Changing a nanobody against ribosomal protein uL29

Our target is large ribosomal subunit protein uL29 from the Parcubacteria group: MVFMEYKELKNKSEKELQKLLEDWRNHLRDLRFKASSDQLKNVREIRQTRKNIAQVLFLLGGKKLEKKS

Our starting nanobody, numbered sequentially along its chain, is: QVQLVETGGGLVQAGGSLRLSCAASGRTISNYYMAWFRQAPGTEREFVALITTDGDADYADSVKGRFVISRDNDKNMAYLQMNSLKSEDTAIYYCGAVLVEDDDDEDDDDLKVYWGQGTQVTVSS

A model of the two together, with the target as the first chain:
């Protein structure tokens, strides 16, 4: 399952979030390649992967701000 | 570098409405996902809403149907229209911007995330 809700993500450690980010960015590249080649069957997956990436980035940024304050 | 400034916060009665604005400077926000988060005293920052570069919006369950996120790329602004406000909506509201598309995964070590300083929203009963 590529999709994960914010409430699940917020309980992850910074290391876990960085690993998820890497995996989702690699996954997004694969999806975009398939889409450009007319091989992608589930276009909603691109949208969901981007949303997951955004949520992880916001969480990592929030953790950084907490440590600095 | 992107700077974000929230405005529009204030005191409002329960059931009322308020519109928050997020002014961005430094870079155009057209390639950024924009979001609103909030934080009440003694709690962690909580997701409220996001809007994609294409204008597609997602909301936390607690605000769905009451809040509307929007963006105006020409003015470099994001907005949060808050309707039917409840006392539990009382918080500092933060605007966020994030670059989701991978332009180079080795580009830098920063998180490509920017936050504003926050604006207080207080909902009185």
């Amino acid at each position: 399952m590529v999709f994960m809700e914010y409430k699940e993500l917020k309980n992850k450690s910074e290391k876990e979030l960085q690993k998820l980010l890497e995996d989702w960015r690699n996954h997004l590249r694969d999806l975009r390649f398939k889409a450009s080649s007319d091989q992608l069957k589930n276009v909603r997956e691109i949208r969901q992967t981007r949303k997951n990436i955004a949520q992880v980035l916001f969480l990592l940024g929030g953790k950084k701000l907490e440590k600095k304050s | 570098q992107v700077q974000l400034v929230e405005t529009g916060g204030g005191l409002v009665q329960a059931g009322g409405s308020l519109r928050l604005s997020c002014a961005a400077s430094g870079r155009t926000i057209s390639n950024y996902y924009m979001a609103w988060f909030r934080q009440a005293p003694g709690t962690e920052r909580e997701f409220v809403a996001l809007i994609t570069t294409d204008g597609d919006a997602d909301y936390a369950d607690s605000v769905k149907g009451r809040f509307v996120i929007s963006r105006d790329n020409d003015k470099n602004m994001a907005y949060l229209q808050m309707n039917s406000l409840k006392s539990e909506d009382t918080a500092i509201y933060y605007c966020g911007a994030v670059l989701v598309e991978d332009d180079d995964d080795e580009d830098d070590d920063d998180l490509k995330v920017y936050w504003g300083q926050g604006t207080q929203v207080t909902v009185s009963s």

Every structure and every verdict on binding here comes from prediction rather than measurement.

1. Modeling suggests that with V100I/D102E the binder retains its affinity, and we keep the parent sequence. In CDR3, the binder's Ile100 covers the same target residues as valine: Arg50, Ile53 and Ala54. Neither acid at position 102 finds a steady partner.

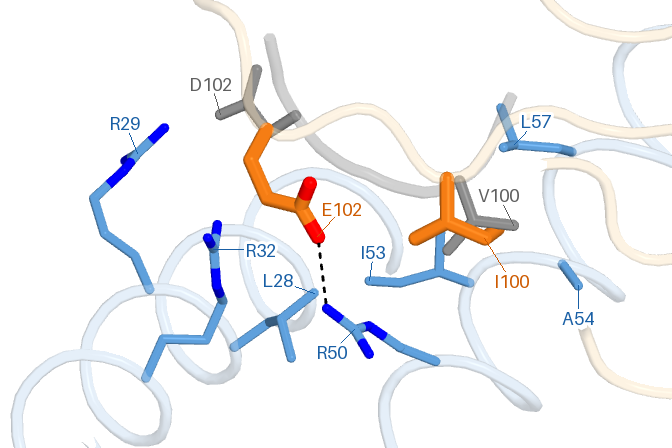
V100I/D102E near target Arg50, Ile53 and Ala54, with old side chains gray, new ones orange and target residues blue. The close-ups each come from a single predicted structure, whose polar contacts are dashed; the description keeps to bonds found in a majority of the models.

2. With Y33H/L50I/G96V, affinity will probably fall sharply, so the parent sequence stays. In it, the binder's Tyr33, in CDR1, rests against target Arg50 and Ala54, while its Leu50 and Gly96 only graze the target. The mutant cannot be placed with confidence, so we cannot say which change is responsible.

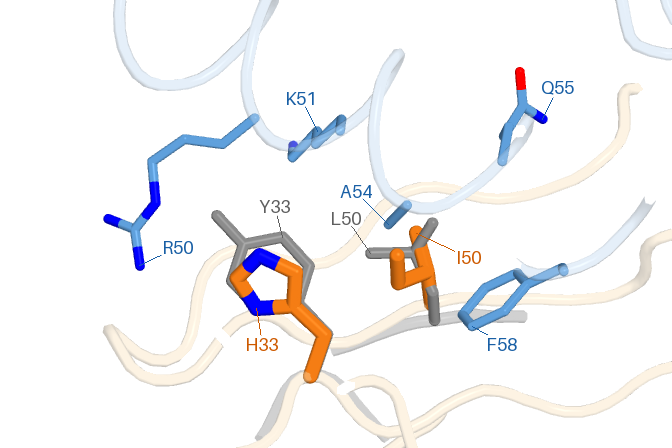
Y33H/L50I beside target Arg50, Lys51 and Ala54.

3. A35F/D105W/V113H is predicted to make the binder bind worse, and we set it aside. The binder's Phe35 and Trp105 both add contacts, but its His113 touches only target Gly61, where valine lay against Leu57 and Phe58. Giving up that hydrophobic packing may outweigh the additions.

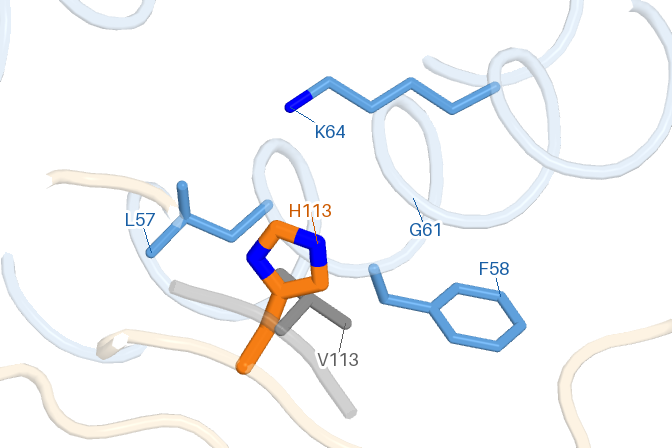
V113H among target Leu57, Phe58 and Gly61.

4. Here's what Y33F/V100I/D102E does in the model: it raises affinity, giving us a new parent sequence. The binder's Phe33 keeps tyrosine's contacts. Its Ile100 now also reaches target Leu57 and makes a backbone hydrogen bond to Arg25, while its Glu102 forms a salt bridge with target Arg29. Only Y33F separates this from mutant 1, so removing the hydroxyl makes the difference in this background, perhaps by letting CDR3 settle closer.

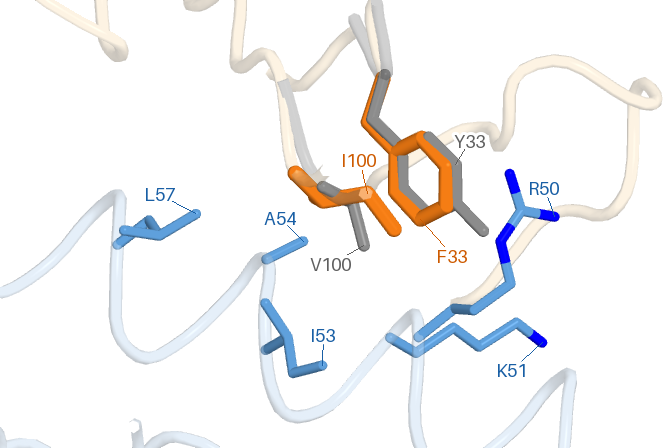
V100I and Y33F with target Arg50, Ile53, Ala54 and Leu57.

5. For this binder, D58W/L99I/D104T is expected to help binding, and all three changes go forward. In CDR2, the binder's Asp58 lay against target Lys51 alone; tryptophan spans Arg47, Gln48 and Lys51. A broad ring suits the long aliphatic stems of basic residues. That is a plausible source of the gain, since the binder's Ile99 and Thr104 make little or no contact, but no mutant isolates it.

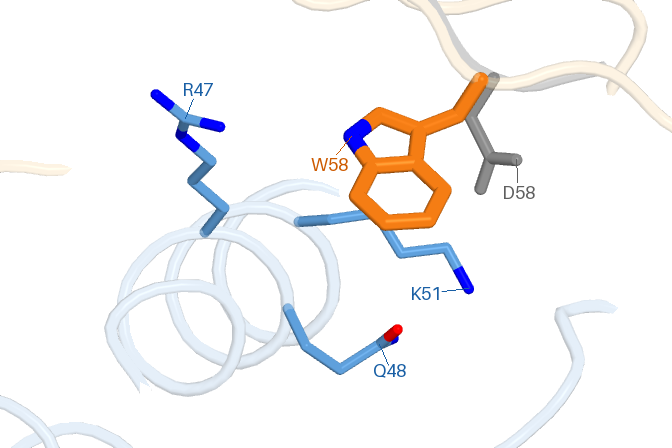
D58W alongside target Arg47, Gln48 and Lys51.

6. Once we introduce V98A/E101Q/V113I, binding is expected to drop far below that of the parent sequence, which we retain. The binder's smaller Ala98 no longer reaches target Ala54, and its neutral Gln101 gives up the salt bridge to target Arg32. Its Ile113 keeps valine's partners, so the other two changes are likelier causes.

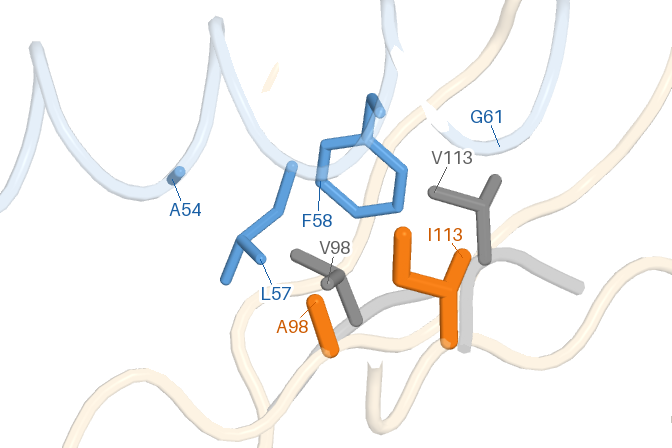
V113I and V98A near target Ala54, Leu57 and Phe58.

7. Modeling suggests that with I99L/I100V/V113L the binder loses affinity, so the parent sequence stands. Back at valine, binder position 100 loses target Arg25, Arg50 and Leu57. The binder's Leu113 also lets go of Leu57, and its Leu99 merely brushes it. Thinner coverage of this hydrophobic patch could explain the decline.

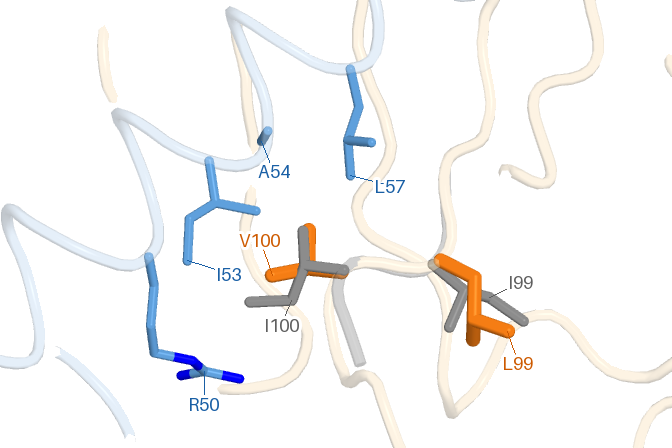
I100V and I99L beside target Arg50, Ile53 and Leu57.

8. With T52S/D56Y, affinity will probably increase, and this mutant becomes the parent sequence. Binder position 52 has no steady contact before or after. Its CDR2 neighbor at 56 trades a salt bridge with target Arg47 for tyrosine packing on the same residue. An aromatic face may suit this arginine better than an exposed charge pair, though the serine could contribute indirectly.

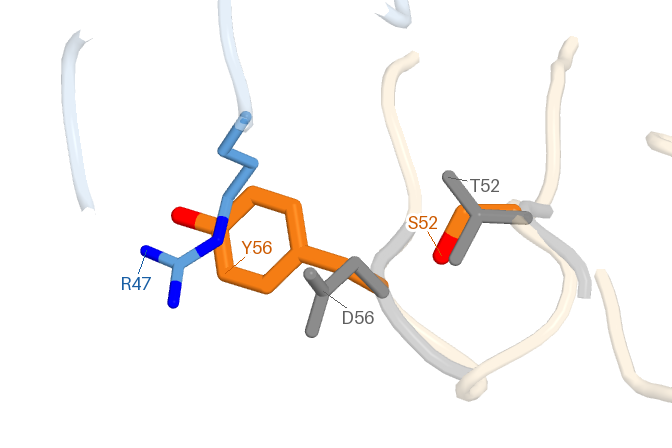
D56Y and T52S with target Arg47.

9. G96L/E101K/E102M makes the binder bind worse in the model, and we drop it. The binder's Leu96 packs against target Phe58, and its Met102 against Leu28 and Arg32. However, both glutamates' salt bridges, to target Arg32 and Arg29, disappear, and the binder's Lys101 finds no partner. This basic stretch of the target seems to prefer acids.

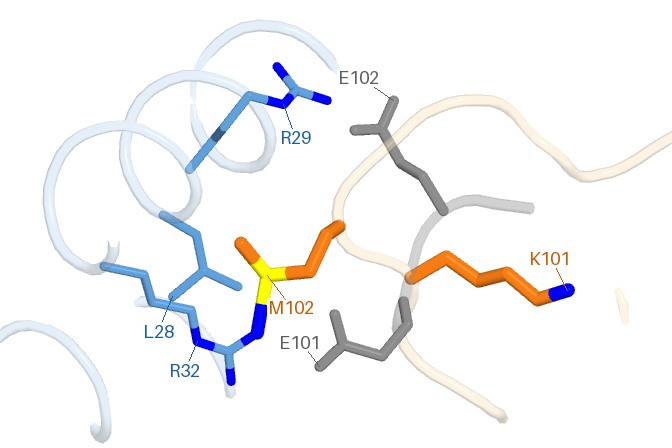
E102M and E101K near target Leu28, Arg29 and Arg32, with the old binder laid onto the new pose.

10. Here's what L50I/Y56G/G96K is predicted to do: it lowers affinity drastically, leaving the parent sequence in place. No reliable complex emerges. Glycine removes the binder's ring from target Arg47, and lysine puts a charge near hydrophobic target Phe58. Like mutant 2, this one alters binder positions 50 and 96 together, so their effects remain entangled.

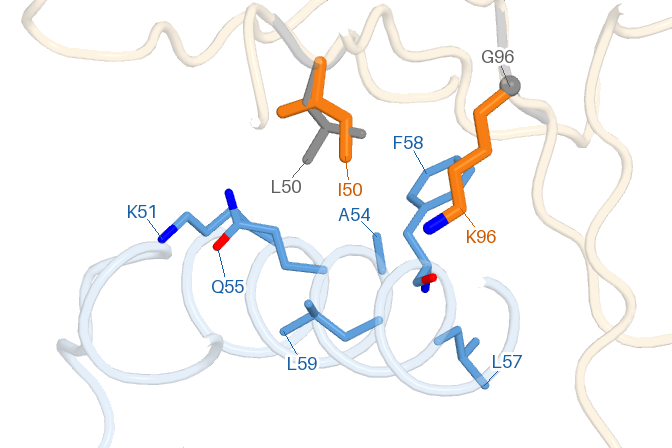
L50I and G96K near target Lys51, Ala54 and Phe58, with the mutant laid onto the earlier design's pose.

11. For this binder, D54L/D109N is expected to hinder binding, so neither change is kept. The binder's Asp54 paired with target Arg50, which leucine scarcely touches. Its Asp109 paired with target Lys64, where asparagine leaves only a backbone hydrogen bond. Losing two salt bridges is the likely cost.

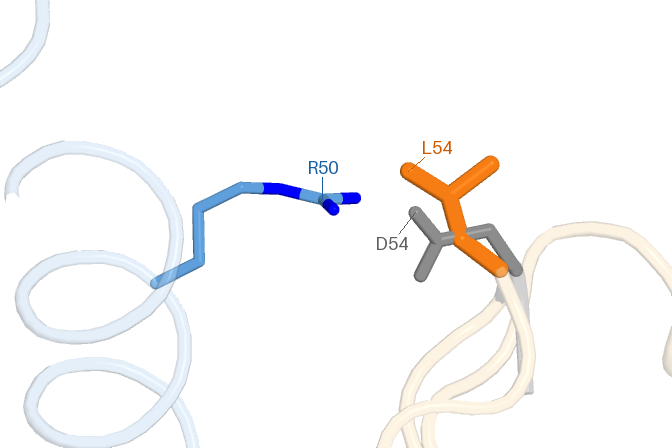
D54L next to target Arg50.

12. Once we make F33E/V98M, binding is expected to decrease steeply relative to the parent sequence, which stays. The binder's Glu33 gains a salt bridge to target Arg50, but its Asp54 loses one, and the ring's packing on that arginine is gone. Its Met98 keeps valine's partners, though it may fit them less well.

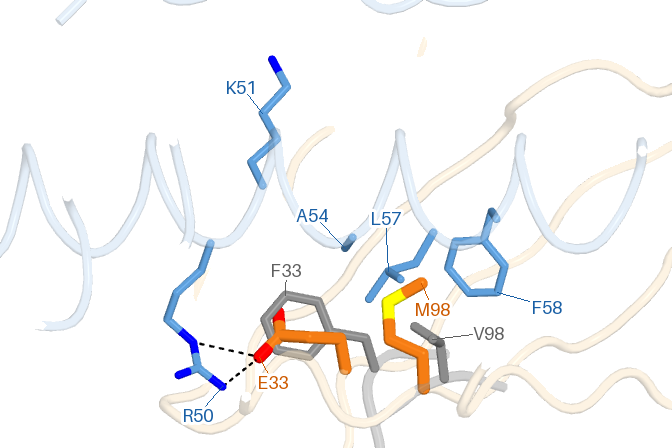
V98M and F33E with target Arg50, Ala54, Leu57 and Phe58.

13. Modeling suggests that with F33I/E101Y the binder loses affinity, and we discard both changes. The binder's Ile33 holds target Ala54 but misses Arg50, which also loses its bonds to binder Thr53 and Asp54. The binder's Tyr101 forfeits the salt bridge to target Arg32. Either set of losses could account for the result.

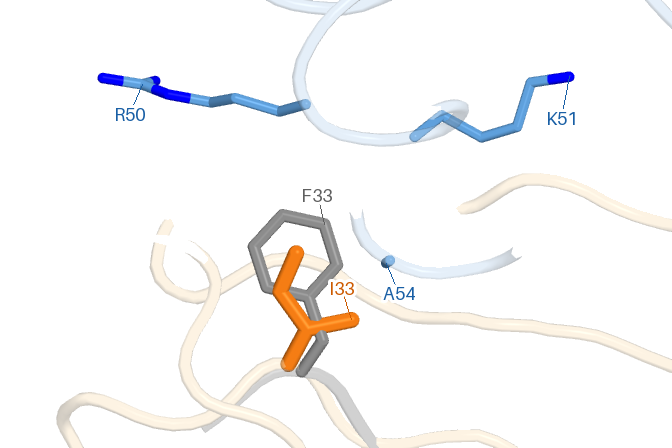
F33I near target Arg50, Lys51 and Ala54.

14. With G96E/I100A/V113T, affinity will probably decrease greatly, so we keep the parent sequence. The binder's Ala100 abandons nearly all of isoleucine's contacts, its Thr113 loses target Leu57, and its Glu96 sets a charge against target Phe58. All three plausibly weaken the hydrophobic center of the interface.

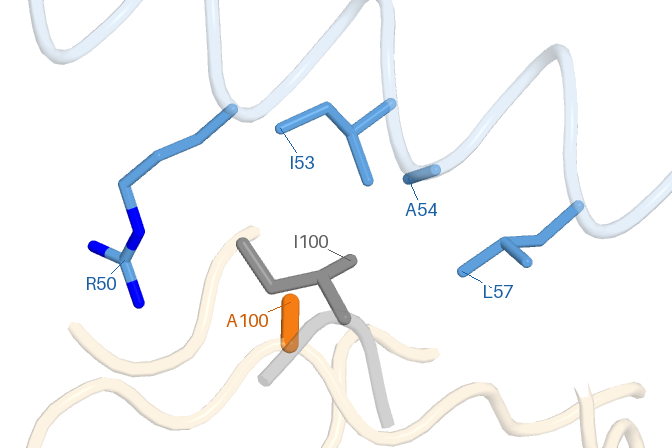
I100A facing target Arg50, Ile53, Ala54 and Leu57.

15. L50F/Y56L is predicted to make the binder bind far worse, and is not carried forward. The binder's bulkier Phe50 shifts from target Lys51 and Ala54 to Gln55 and Phe58. Its Leu56 still meets target Arg47, but without an aromatic face. The contacts alone do not explain so large a drop.

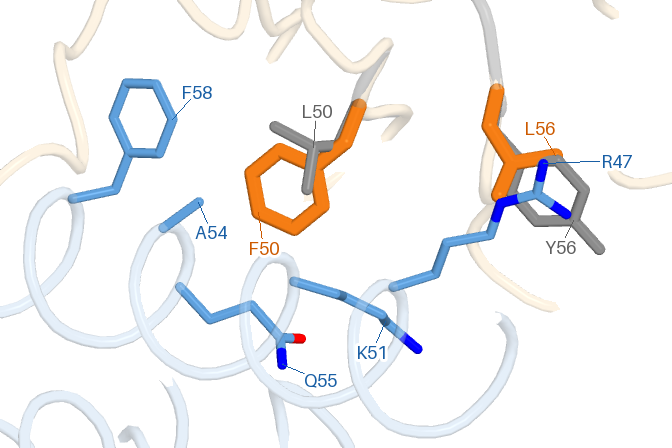
L50F/Y56L with target Arg47, Lys51, Gln55 and Phe58.

16. Here's what V98N/E101R/E102D does in the model: it lowers affinity, and the parent sequence holds. The binder's Asn98 hydrogen-bonds to the backbone of target Ala54, but puts a polar amide against Leu57 and Phe58. Its Arg101 loses the salt bridge to target Arg32, which its Asp102 takes over at the expense of Arg29. One charge pair replaces two, which may contribute.

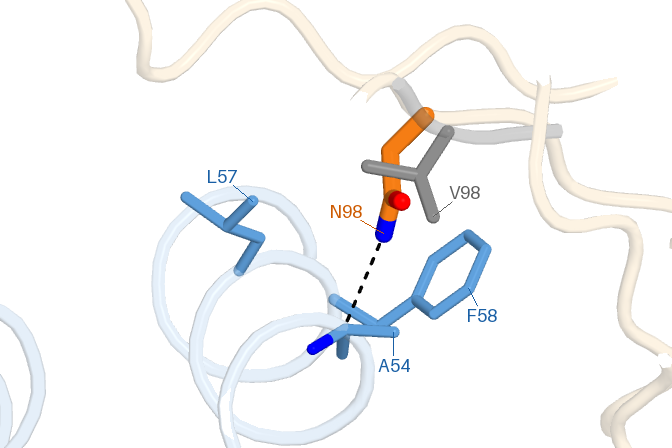
V98N against target Ala54, Leu57 and Phe58.

Our best design is mutant 8, carrying Y33F/T52S/D56Y/D58W/L99I/V100I/D102E/D104T. Its modeled interface is confident, and it is predicted to bind far better than the start.

Its sequence is: QVQLVETGGGLVQAGGSLRLSCAASGRTISNYFMAWFRQAPGTEREFVALISTDGYAWYADSVKGRFVISRDNDKNMAYLQMNSLKSEDTAIYYCGAVIIEEDTDEDDDDLKVYWGQGTQVTVSS

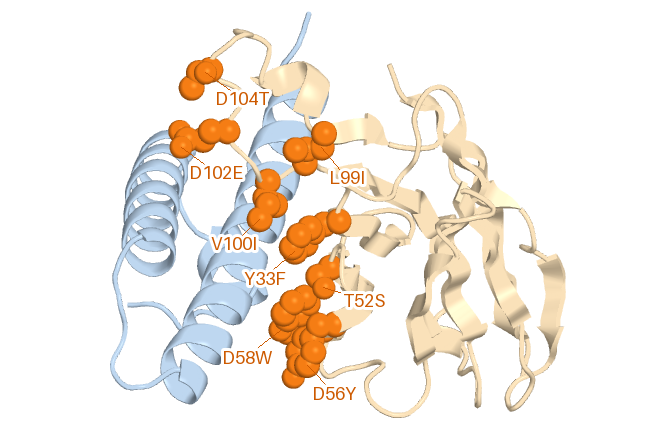
The whole final complex, with the target pale blue, the binder pale orange and side chains differing from the start as orange spheres.

So what does this target want? The predictions favor hydrophobic coverage of its helical patch at Ile53, Ala54, Leu57 and Phe58, supplied by the binder's Val98, Ile100 and Val113, with framework Phe37 and Trp115 against Phe58. They favor aromatic rings along the basic residues beside that patch: binder Phe33 on target Arg50, and binder Tyr56 and Trp58 over target Arg47 and Lys51. Around these they favor acids, with binder Asp54 meeting target Arg50, Glu101 meeting Arg32, Glu102 meeting Arg29, and Asp109 and Asp110 meeting Lys64.

Although most changes come in groups, the predictions argue against removing those salt bridges, replacing those rings, or putting smaller or polar side chains on the hydrophobic patch. They also favor leaving the binder's Leu50 and Gly96 alone, since every mutant altering either fares worse.